# Fitting a nanobody to a DUF7716 protein

The target is a bacterial DUF7716 domain-containing protein, possibly just one domain of it. Its site spans helices, strands and loops, mixing many acidic side chains with several aromatic ones.

Target sequence: MIKFIGIKNLIDSKENLSDYGFIYTLRNDDVETREGLLKCTFLLPENENDELLIESNKDYKNWLESPTFTDVVNNYMENHSDAATHSLINAVLHYWNHDDFLD

Starting nanobody: EVQLLESGGGLVQPGGSLRLSCAASGFTISRHQMSWVRQAPGKGPEWVSGIYGFSGITYYADSVQGRFTISRDNSKNTLYLQMNSLRAEDTAVYYCARVKFVGSILGKVTVEIKSRGQGTLVTVSS

This is the structural model for those sequences.
Amino acid sequence: MIKFIGIKNLIDSKENLSDYGFIYTLRNDDVETREGLLKCTFLLPENENDELLIESNKDYKNWLESPTFTDVVNNYMENHSDAATHSLINAVLHYWNHDDFLD
Amino acid sequence: EVQLLESGGGLVQPGGSLRLSCAASGFTISRHQMSWVRQAPGKGPEWVSGIYGFSGITYYADSVQGRFTISRDNSKNTLYLQMNSLRAEDTAVYYCARVKFVGSILGKVTVEIKSRGQGTLVTVSS
């Protein structure tokens, strides 16, 4: 089980995230605002046993799939050289709200 | 408007192969989570396979793993399903779908279907 506190740490680690499966947050974490995402606890299962444990626990909720999150960040960075963290967070929120990339 | 047009279904004997195609228009398939979903007669929909947008990473239900291959050609905006070693239980209408994944445990994927086509019938029979 891999754990990140705050979306900045998750973004910084995007090249090391899983090729499949969901990123999870605490059930009560706010994933719909920038301020919320900066404070979220992000959990990534490393195997099927981790997935079973996290899916069976009502204290967690799924968020974005790891490849989707990486795609959102990489797509924005390909269109915007040296994008600041706040712009990458906005791209993630855009995808969350619209099911489409922010270019 | 979003359109998905499935083709390539037909009648095939057990052990045979088929390749399904799905021509998409009104959106770019590499920007969305795409899936094949099937519905056998008298049954509910069953997720078969998916492909992630930009990365193109593929994902399969346990029932088809090793026999089916999802792929796409982004230049043609077309999704494919290569089905090998077909069995009678693979008989279904196959739908190409733009989806949102909402759960996945041990190959049992739950999706929300955002758009789908009319489907193409695959019949596996002697």

Every structure and outcome here is computed, and none has been confirmed by experiment. Numbering runs sequentially along each chain rather than following an antibody scheme. Each round makes substitutions in the binder, starting from the best design so far, and is judged against that design.

## CDR1 and CDR3

Round 1. Binder Gln33 hydrogen-bonds to target Glu65 and Thr68. Before Gln33 to Tyr goes on the order sheet, does it hurt binding?

Prediction: Yes, binding is expected to suffer. The tyrosine cannot be placed reliably; its ring may fit poorly where a slim amide makes hydrogen bonds.

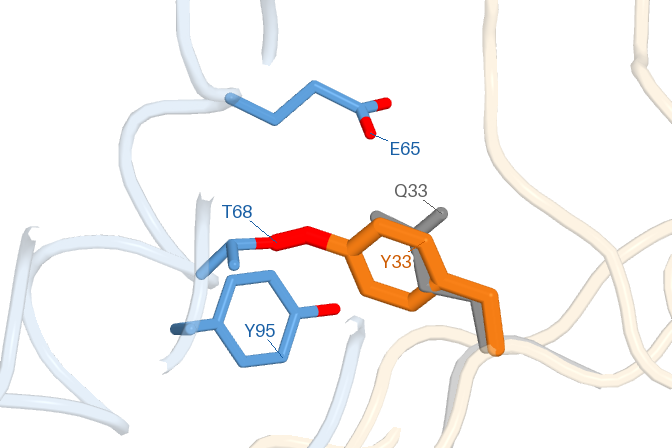
Gln33 to Tyr, old side chain gray and new orange, with target Glu65, Thr68 and Tyr95 in blue. Dashes in these pictures mark polar contacts in a single prediction; the description keeps to bonds found in a majority of the models.

Round 2. Binder Arg31 forms salt bridges with target Asp100 and Asp103, rests against target Phe101 and hydrogen-bonds to its backbone. Does Arg31 to Trp make the binder less sticky?

Prediction: Yes, less sticky as modelled. Tryptophan's position is uncertain, but it has no positive charge to offer the aspartates, which probably matters.

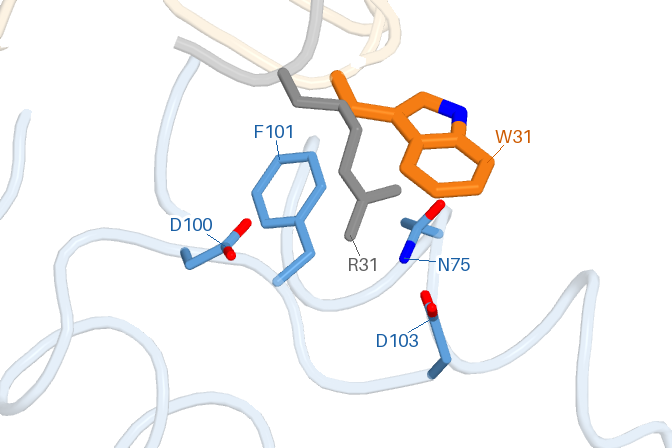
Arg31 to Trp, with target Asp100, Phe101 and Asp103.

Round 3. Binder Ile105 lies against target Glu55. Which way does Ile105 to Asn shift affinity?

Prediction: Neither way; predicted affinity is about unchanged, and isoleucine stays. Asparagine only grazes Glu55, and binder Leu106 leaves target Leu52, suggesting these contacts contribute little.

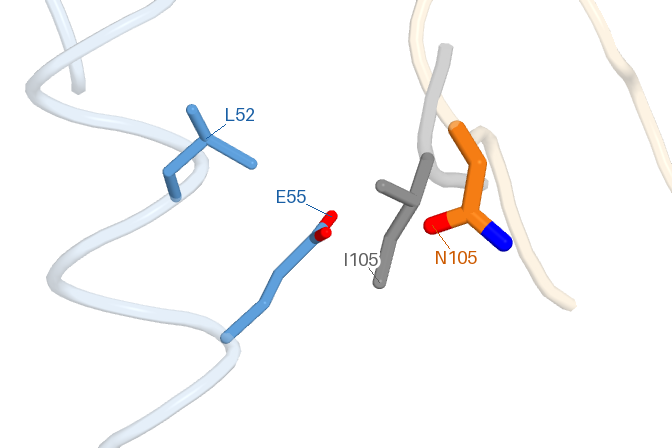
Ile105 to Asn, with target Leu52 and Glu55.

## Around the target's Asp99 to Asp103 loop

Round 4. Binder Gly53 scarcely reaches target Asp71. Does Gly53 to His hurt binding?

Prediction: No, it helps predicted binding and is carried forward. Histidine settles against target Thr68, Tyr95 and Phe101 and hydrogen-bonds to Tyr95. Filling the space glycine leaves empty seems to outweigh losing binder Gln33's bond to target Thr68 and binder Phe54's contact with target Glu78.

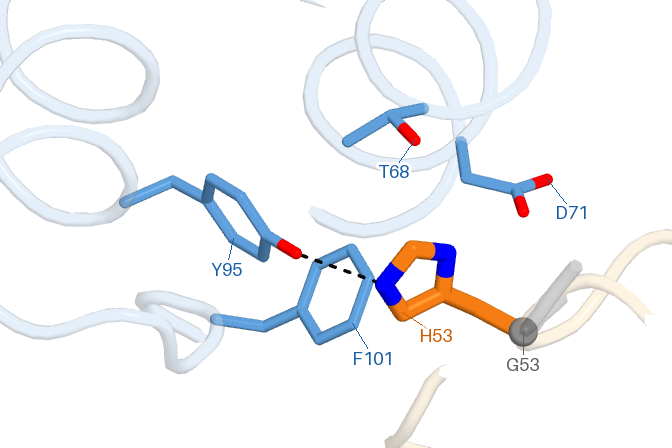
Gly53 to His, with target Thr68, Asp71, Tyr95 and Phe101.

Round 5. Binder Arg31 still engages target Asp100, Phe101 and Asp103. With Arg31 to Ala, does the binder become less sticky?

Prediction: Yes, it is computed to be far less sticky. No dependable placement emerges, but a methyl group presumably replaces neither arginine's reach nor its charge.

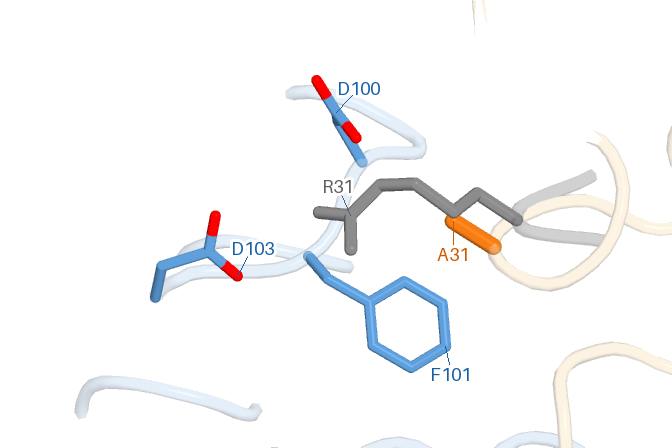
Arg31 to Ala, with target Asp100, Phe101 and Asp103.

Round 6. Binder Phe54 presses against target Asp71, Asn75 and Phe101, and its backbone hydrogen-bonds to Asp71. In which direction does Phe54 to Tyr move affinity?

Prediction: Downward; modelled affinity drops steeply. Tyrosine keeps Asn75 and Phe101 but loses Asp71. Binder Arg31 also loses its bond to the target backbone, and binder Leu106 leaves target Glu48. The added hydroxyl may nudge the loop out of position.

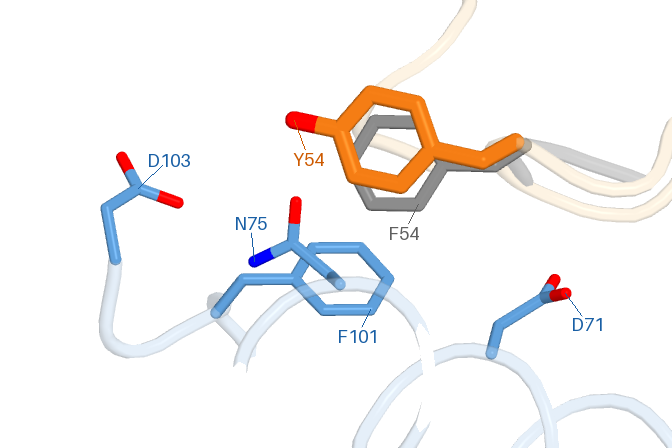
Phe54 to Tyr, with target Asp71, Asn75 and Phe101.

Round 7. Binder Gln33 hydrogen-bonds to target Glu65, and binder Lys114 forms a salt bridge with target Asp99. Do Gln33 to Tyr and Lys114 to Trp together hurt binding?

Prediction: Yes, predicted binding suffers badly. Tyrosine finds no lasting contact, while tryptophan merely leans on Asp99. Trading polar partnerships for bulk is a plausible cause, though the blame cannot be apportioned.

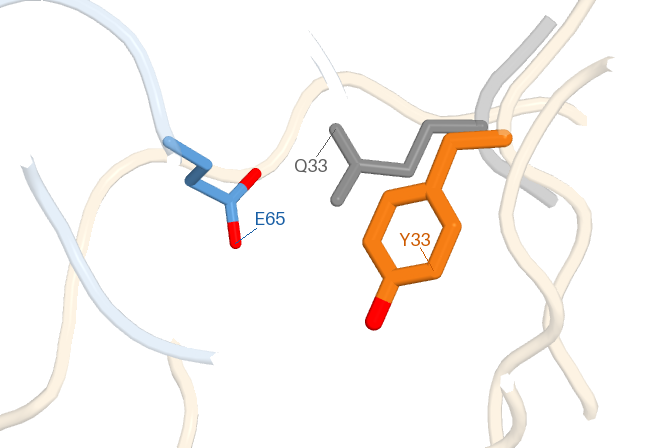
Gln33 to Tyr, with target Glu65.

## Target strands and the neighbouring helix

Round 8. Binder Ser104 only brushes target Phe22 and Tyr24. Is the Ser104 to Gln variant less sticky?

Prediction: No, it is modelled as stickier and becomes the best design so far. Glutamine lies against target Gly21 and Phe22. Binder Ile105 gains contact with target Glu51 and Ile54, and binder Leu106's backbone hydrogen-bonds to Glu51, although binder Lys114 loses its salt bridge. The longer side chain probably helps seat CDR3.

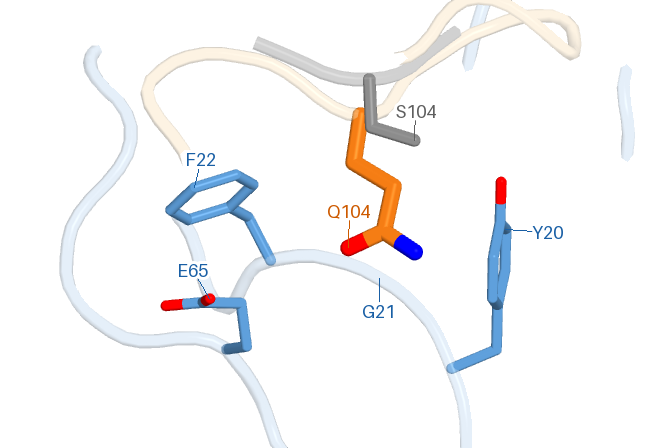
Ser104 to Gln, with target Tyr20, Gly21 and Phe22.

Round 9. Binder Phe54 contacts target Asp71, Asn75 and Phe101, while binder Ile57 meets target Asp19 and Pro67. Which way do Phe54 to Ser and Ile57 to Asn shift affinity?

Prediction: Downward, with a large computed drop. Serine hardly reaches Asp71, and asparagine only skims Asp19. Binder Arg31, Phe101 and Gln104 also lose packing. Contacts gained by binder His32, Gln33 and Lys114 apparently cannot make up for the missing hydrophobic surface.

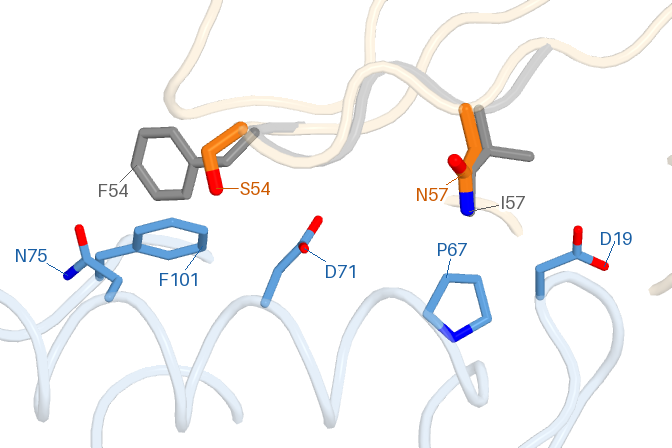
Phe54 to Ser and Ile57 to Asn, with target Asp19, Pro67, Asp71, Asn75 and Phe101.

Round 10. Binder Arg31 pairs with target Asp100 and Asp103, binder Phe54 meets target Asp71 and Asn75, and both touch target Phe101. Would ordering Arg31 to Lys with Phe54 to Ile cost any binding?

Prediction: Yes, binding is expected to weaken. Lysine keeps Asp103 and still touches Phe101, but loses Asp100 and the hydrogen bond to the target backbone. Isoleucine retains the backbone bond to Asp71 without packing against it. Either imperfect replacement could be responsible.

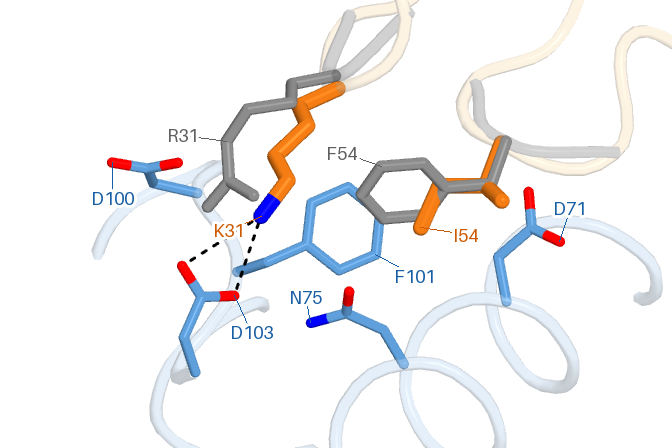
Arg31 to Lys and Phe54 to Ile, with target Asp71, Asn75, Asp100, Phe101 and Asp103.

Round 11. Binder Gln104 rests on target Gly21 and Phe22. Does Gln104 to Leu leave the binder less sticky?

Prediction: No, about equally sticky as modelled, so glutamine stays. Leucine keeps those contacts and adds target Tyr20, suggesting that reach matters more here than polarity.

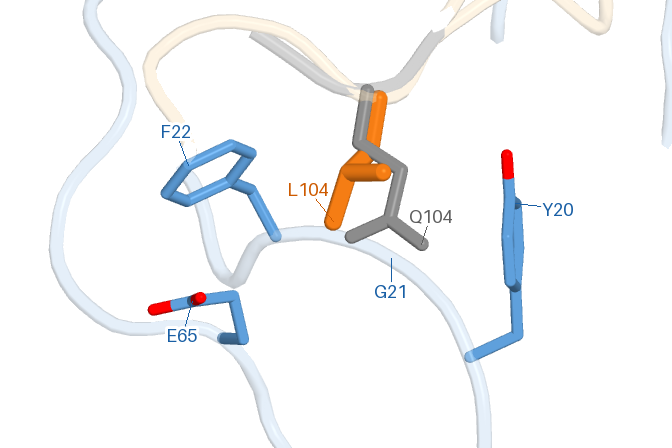
Gln104 to Leu, with target Tyr20, Gly21 and Phe22.

## The CDR2 face

Round 12. Binder Tyr52 sits against target Glu65 and Pro67, and binder Ile57 against target Asp19 and Pro67. Where do Tyr52 to Ile and Ile57 to Met send affinity?

Prediction: Downward; predicted affinity falls sharply. The new isoleucine keeps only Pro67, and methionine only Asp19. Binder Phe101, Gln104 and Leu106 lose packing too, though binder Gln33 regains target Thr68. The pair may unsettle the fit beyond CDR2.

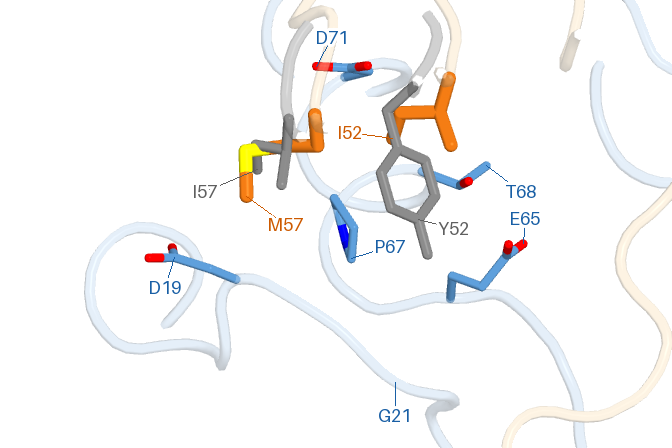
Tyr52 to Ile and Ile57 to Met, with target Asp19, Glu65 and Pro67.

Round 13. Binder Phe54 still contacts target Asp71, Asn75 and Phe101. Does Phe54 to Tyr hurt binding now that the binder carries Gln104?

Prediction: Yes, computed binding suffers again, though less severely. Tyrosine once more loses Asp71, while binder Gln33 regains target Thr68. The repetition suggests the hydroxyl is poorly accommodated.

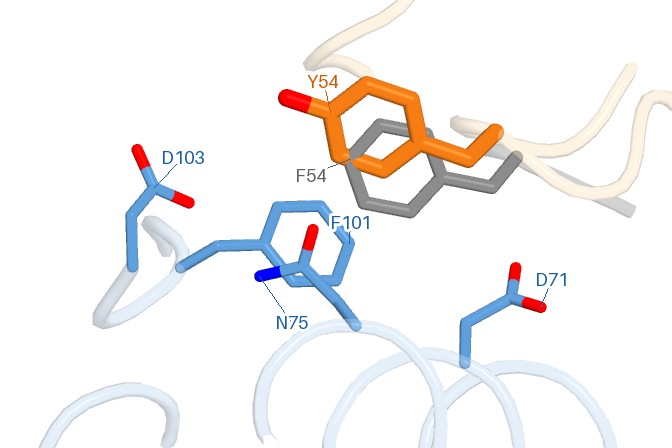
Phe54 to Tyr, with target Asp71, Asn75, Phe101 and Asp103.

Round 14. Starting from those same contacts, does Phe54 to Arg make the binder less sticky?

Prediction: Yes, it is predicted to be less sticky. Arginine keeps target Asp71 and Asn75, adds target Asn74 and forms a salt bridge with target Glu78, but loses target Phe101. A new charge pair seems a poor exchange for contact between aromatic rings.

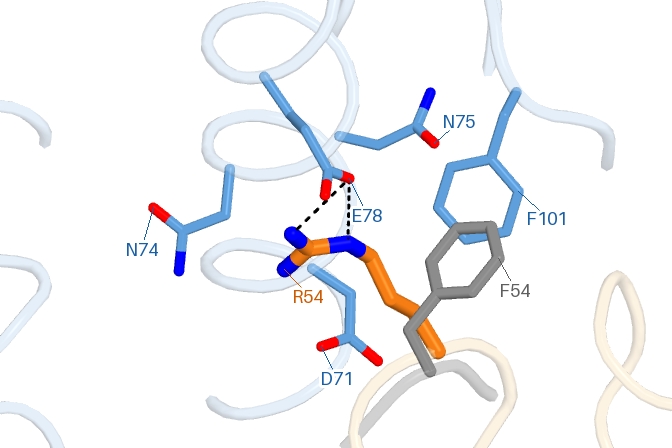
Phe54 to Arg, with target Asp71, Asn74, Asn75, Glu78 and Phe101.

Round 15. Binder His53 touches target Thr68 and Phe101 and hydrogen-bonds to target Tyr95. In which direction does His53 to Pro shift affinity?

Prediction: Neither; modelled affinity is about the same, and histidine stays. Proline keeps only Phe101, while binder Lys114 regains its salt bridge with target Asp99. Occupying the space beside Phe101 may matter more than bonding to Tyr95, or the restored bridge may compensate.

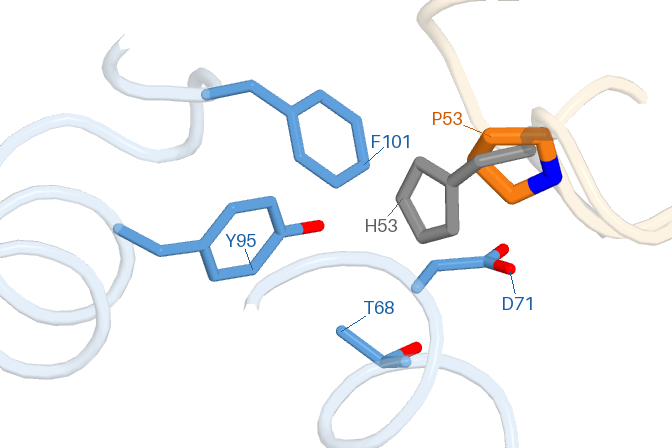
His53 to Pro, with target Thr68, Tyr95 and Phe101.

Round 16. Binder Tyr52 lies against target Glu65 and Pro67, and binder Val102's backbone hydrogen-bonds to target Asn62. Before Tyr52 to Trp and Val102 to Thr go on the order sheet, do they hurt binding?

Prediction: No, they help predicted binding, and both are kept. Tryptophan preserves the packing and adds a hydrogen bond to target Thr68, while threonine retains the backbone bond. Binder Ile57 loses target Pro67, and binder Ile105 loses target Glu55. Tryptophan's new bond may contribute, but neither substitution is tested alone.

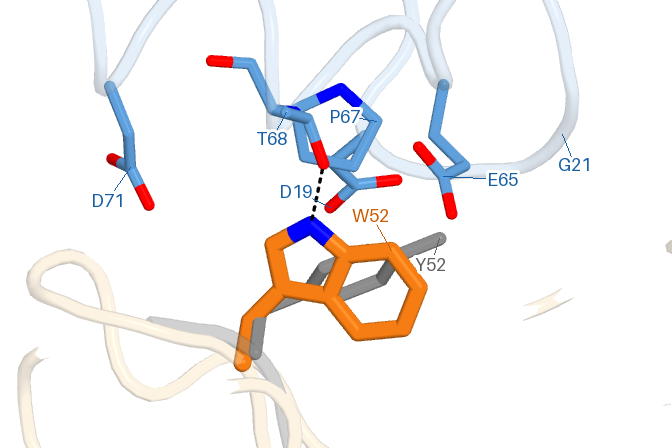
Tyr52 to Trp, with target Glu65, Pro67 and Thr68.

## The whole interface

The best design overall combines Tyr52 to Trp, Gly53 to His, Val102 to Thr and Ser104 to Gln. It is predicted to bind far better than the start, with a confidently modelled interface.

Final nanobody: EVQLLESGGGLVQPGGSLRLSCAASGFTISRHQMSWVRQAPGKGPEWVSGIWHFSGITYYADSVQGRFTISRDNSKNTLYLQMNSLRAEDTAVYYCARVKFTGQILGKVTVEIKSRGQGTLVTVSS

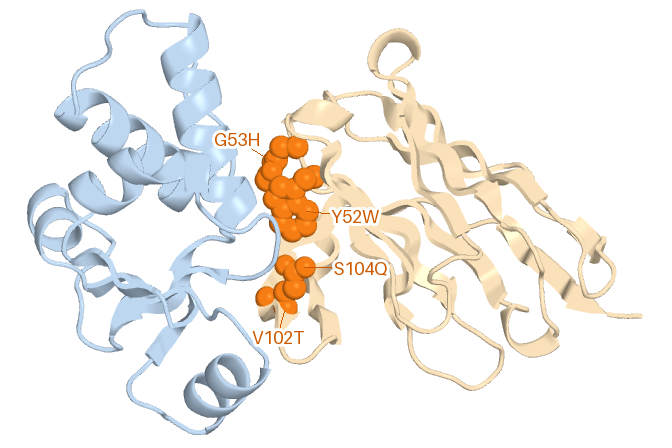
The final complex, target pale blue and binder pale orange, with side chains that differ from the start as orange spheres.

What does this target want from a binder? The predictions favor arginine at binder position 31, spanning target Asp100 and Asp103, and glutamine at 33, bonding to target Glu65. At binder position 54 they favor phenylalanine, the only residue tried that packs against target Asp71, Asn75 and Phe101 together.

They also favor filling space at binder positions 53, with histidine or proline, and 104, with glutamine or leucine. An aromatic at binder position 52, isoleucine at 57 and threonine at 102 have support only from paired substitutions, while position 105 tolerates asparagine in the one setting tested.

The predictions argue against tryptophan or alanine at binder position 31, tyrosine at 33, and even an added hydroxyl at 54. Acidic as this site is, they do not reward a new salt bridge at 54 that sacrifices aromatic packing.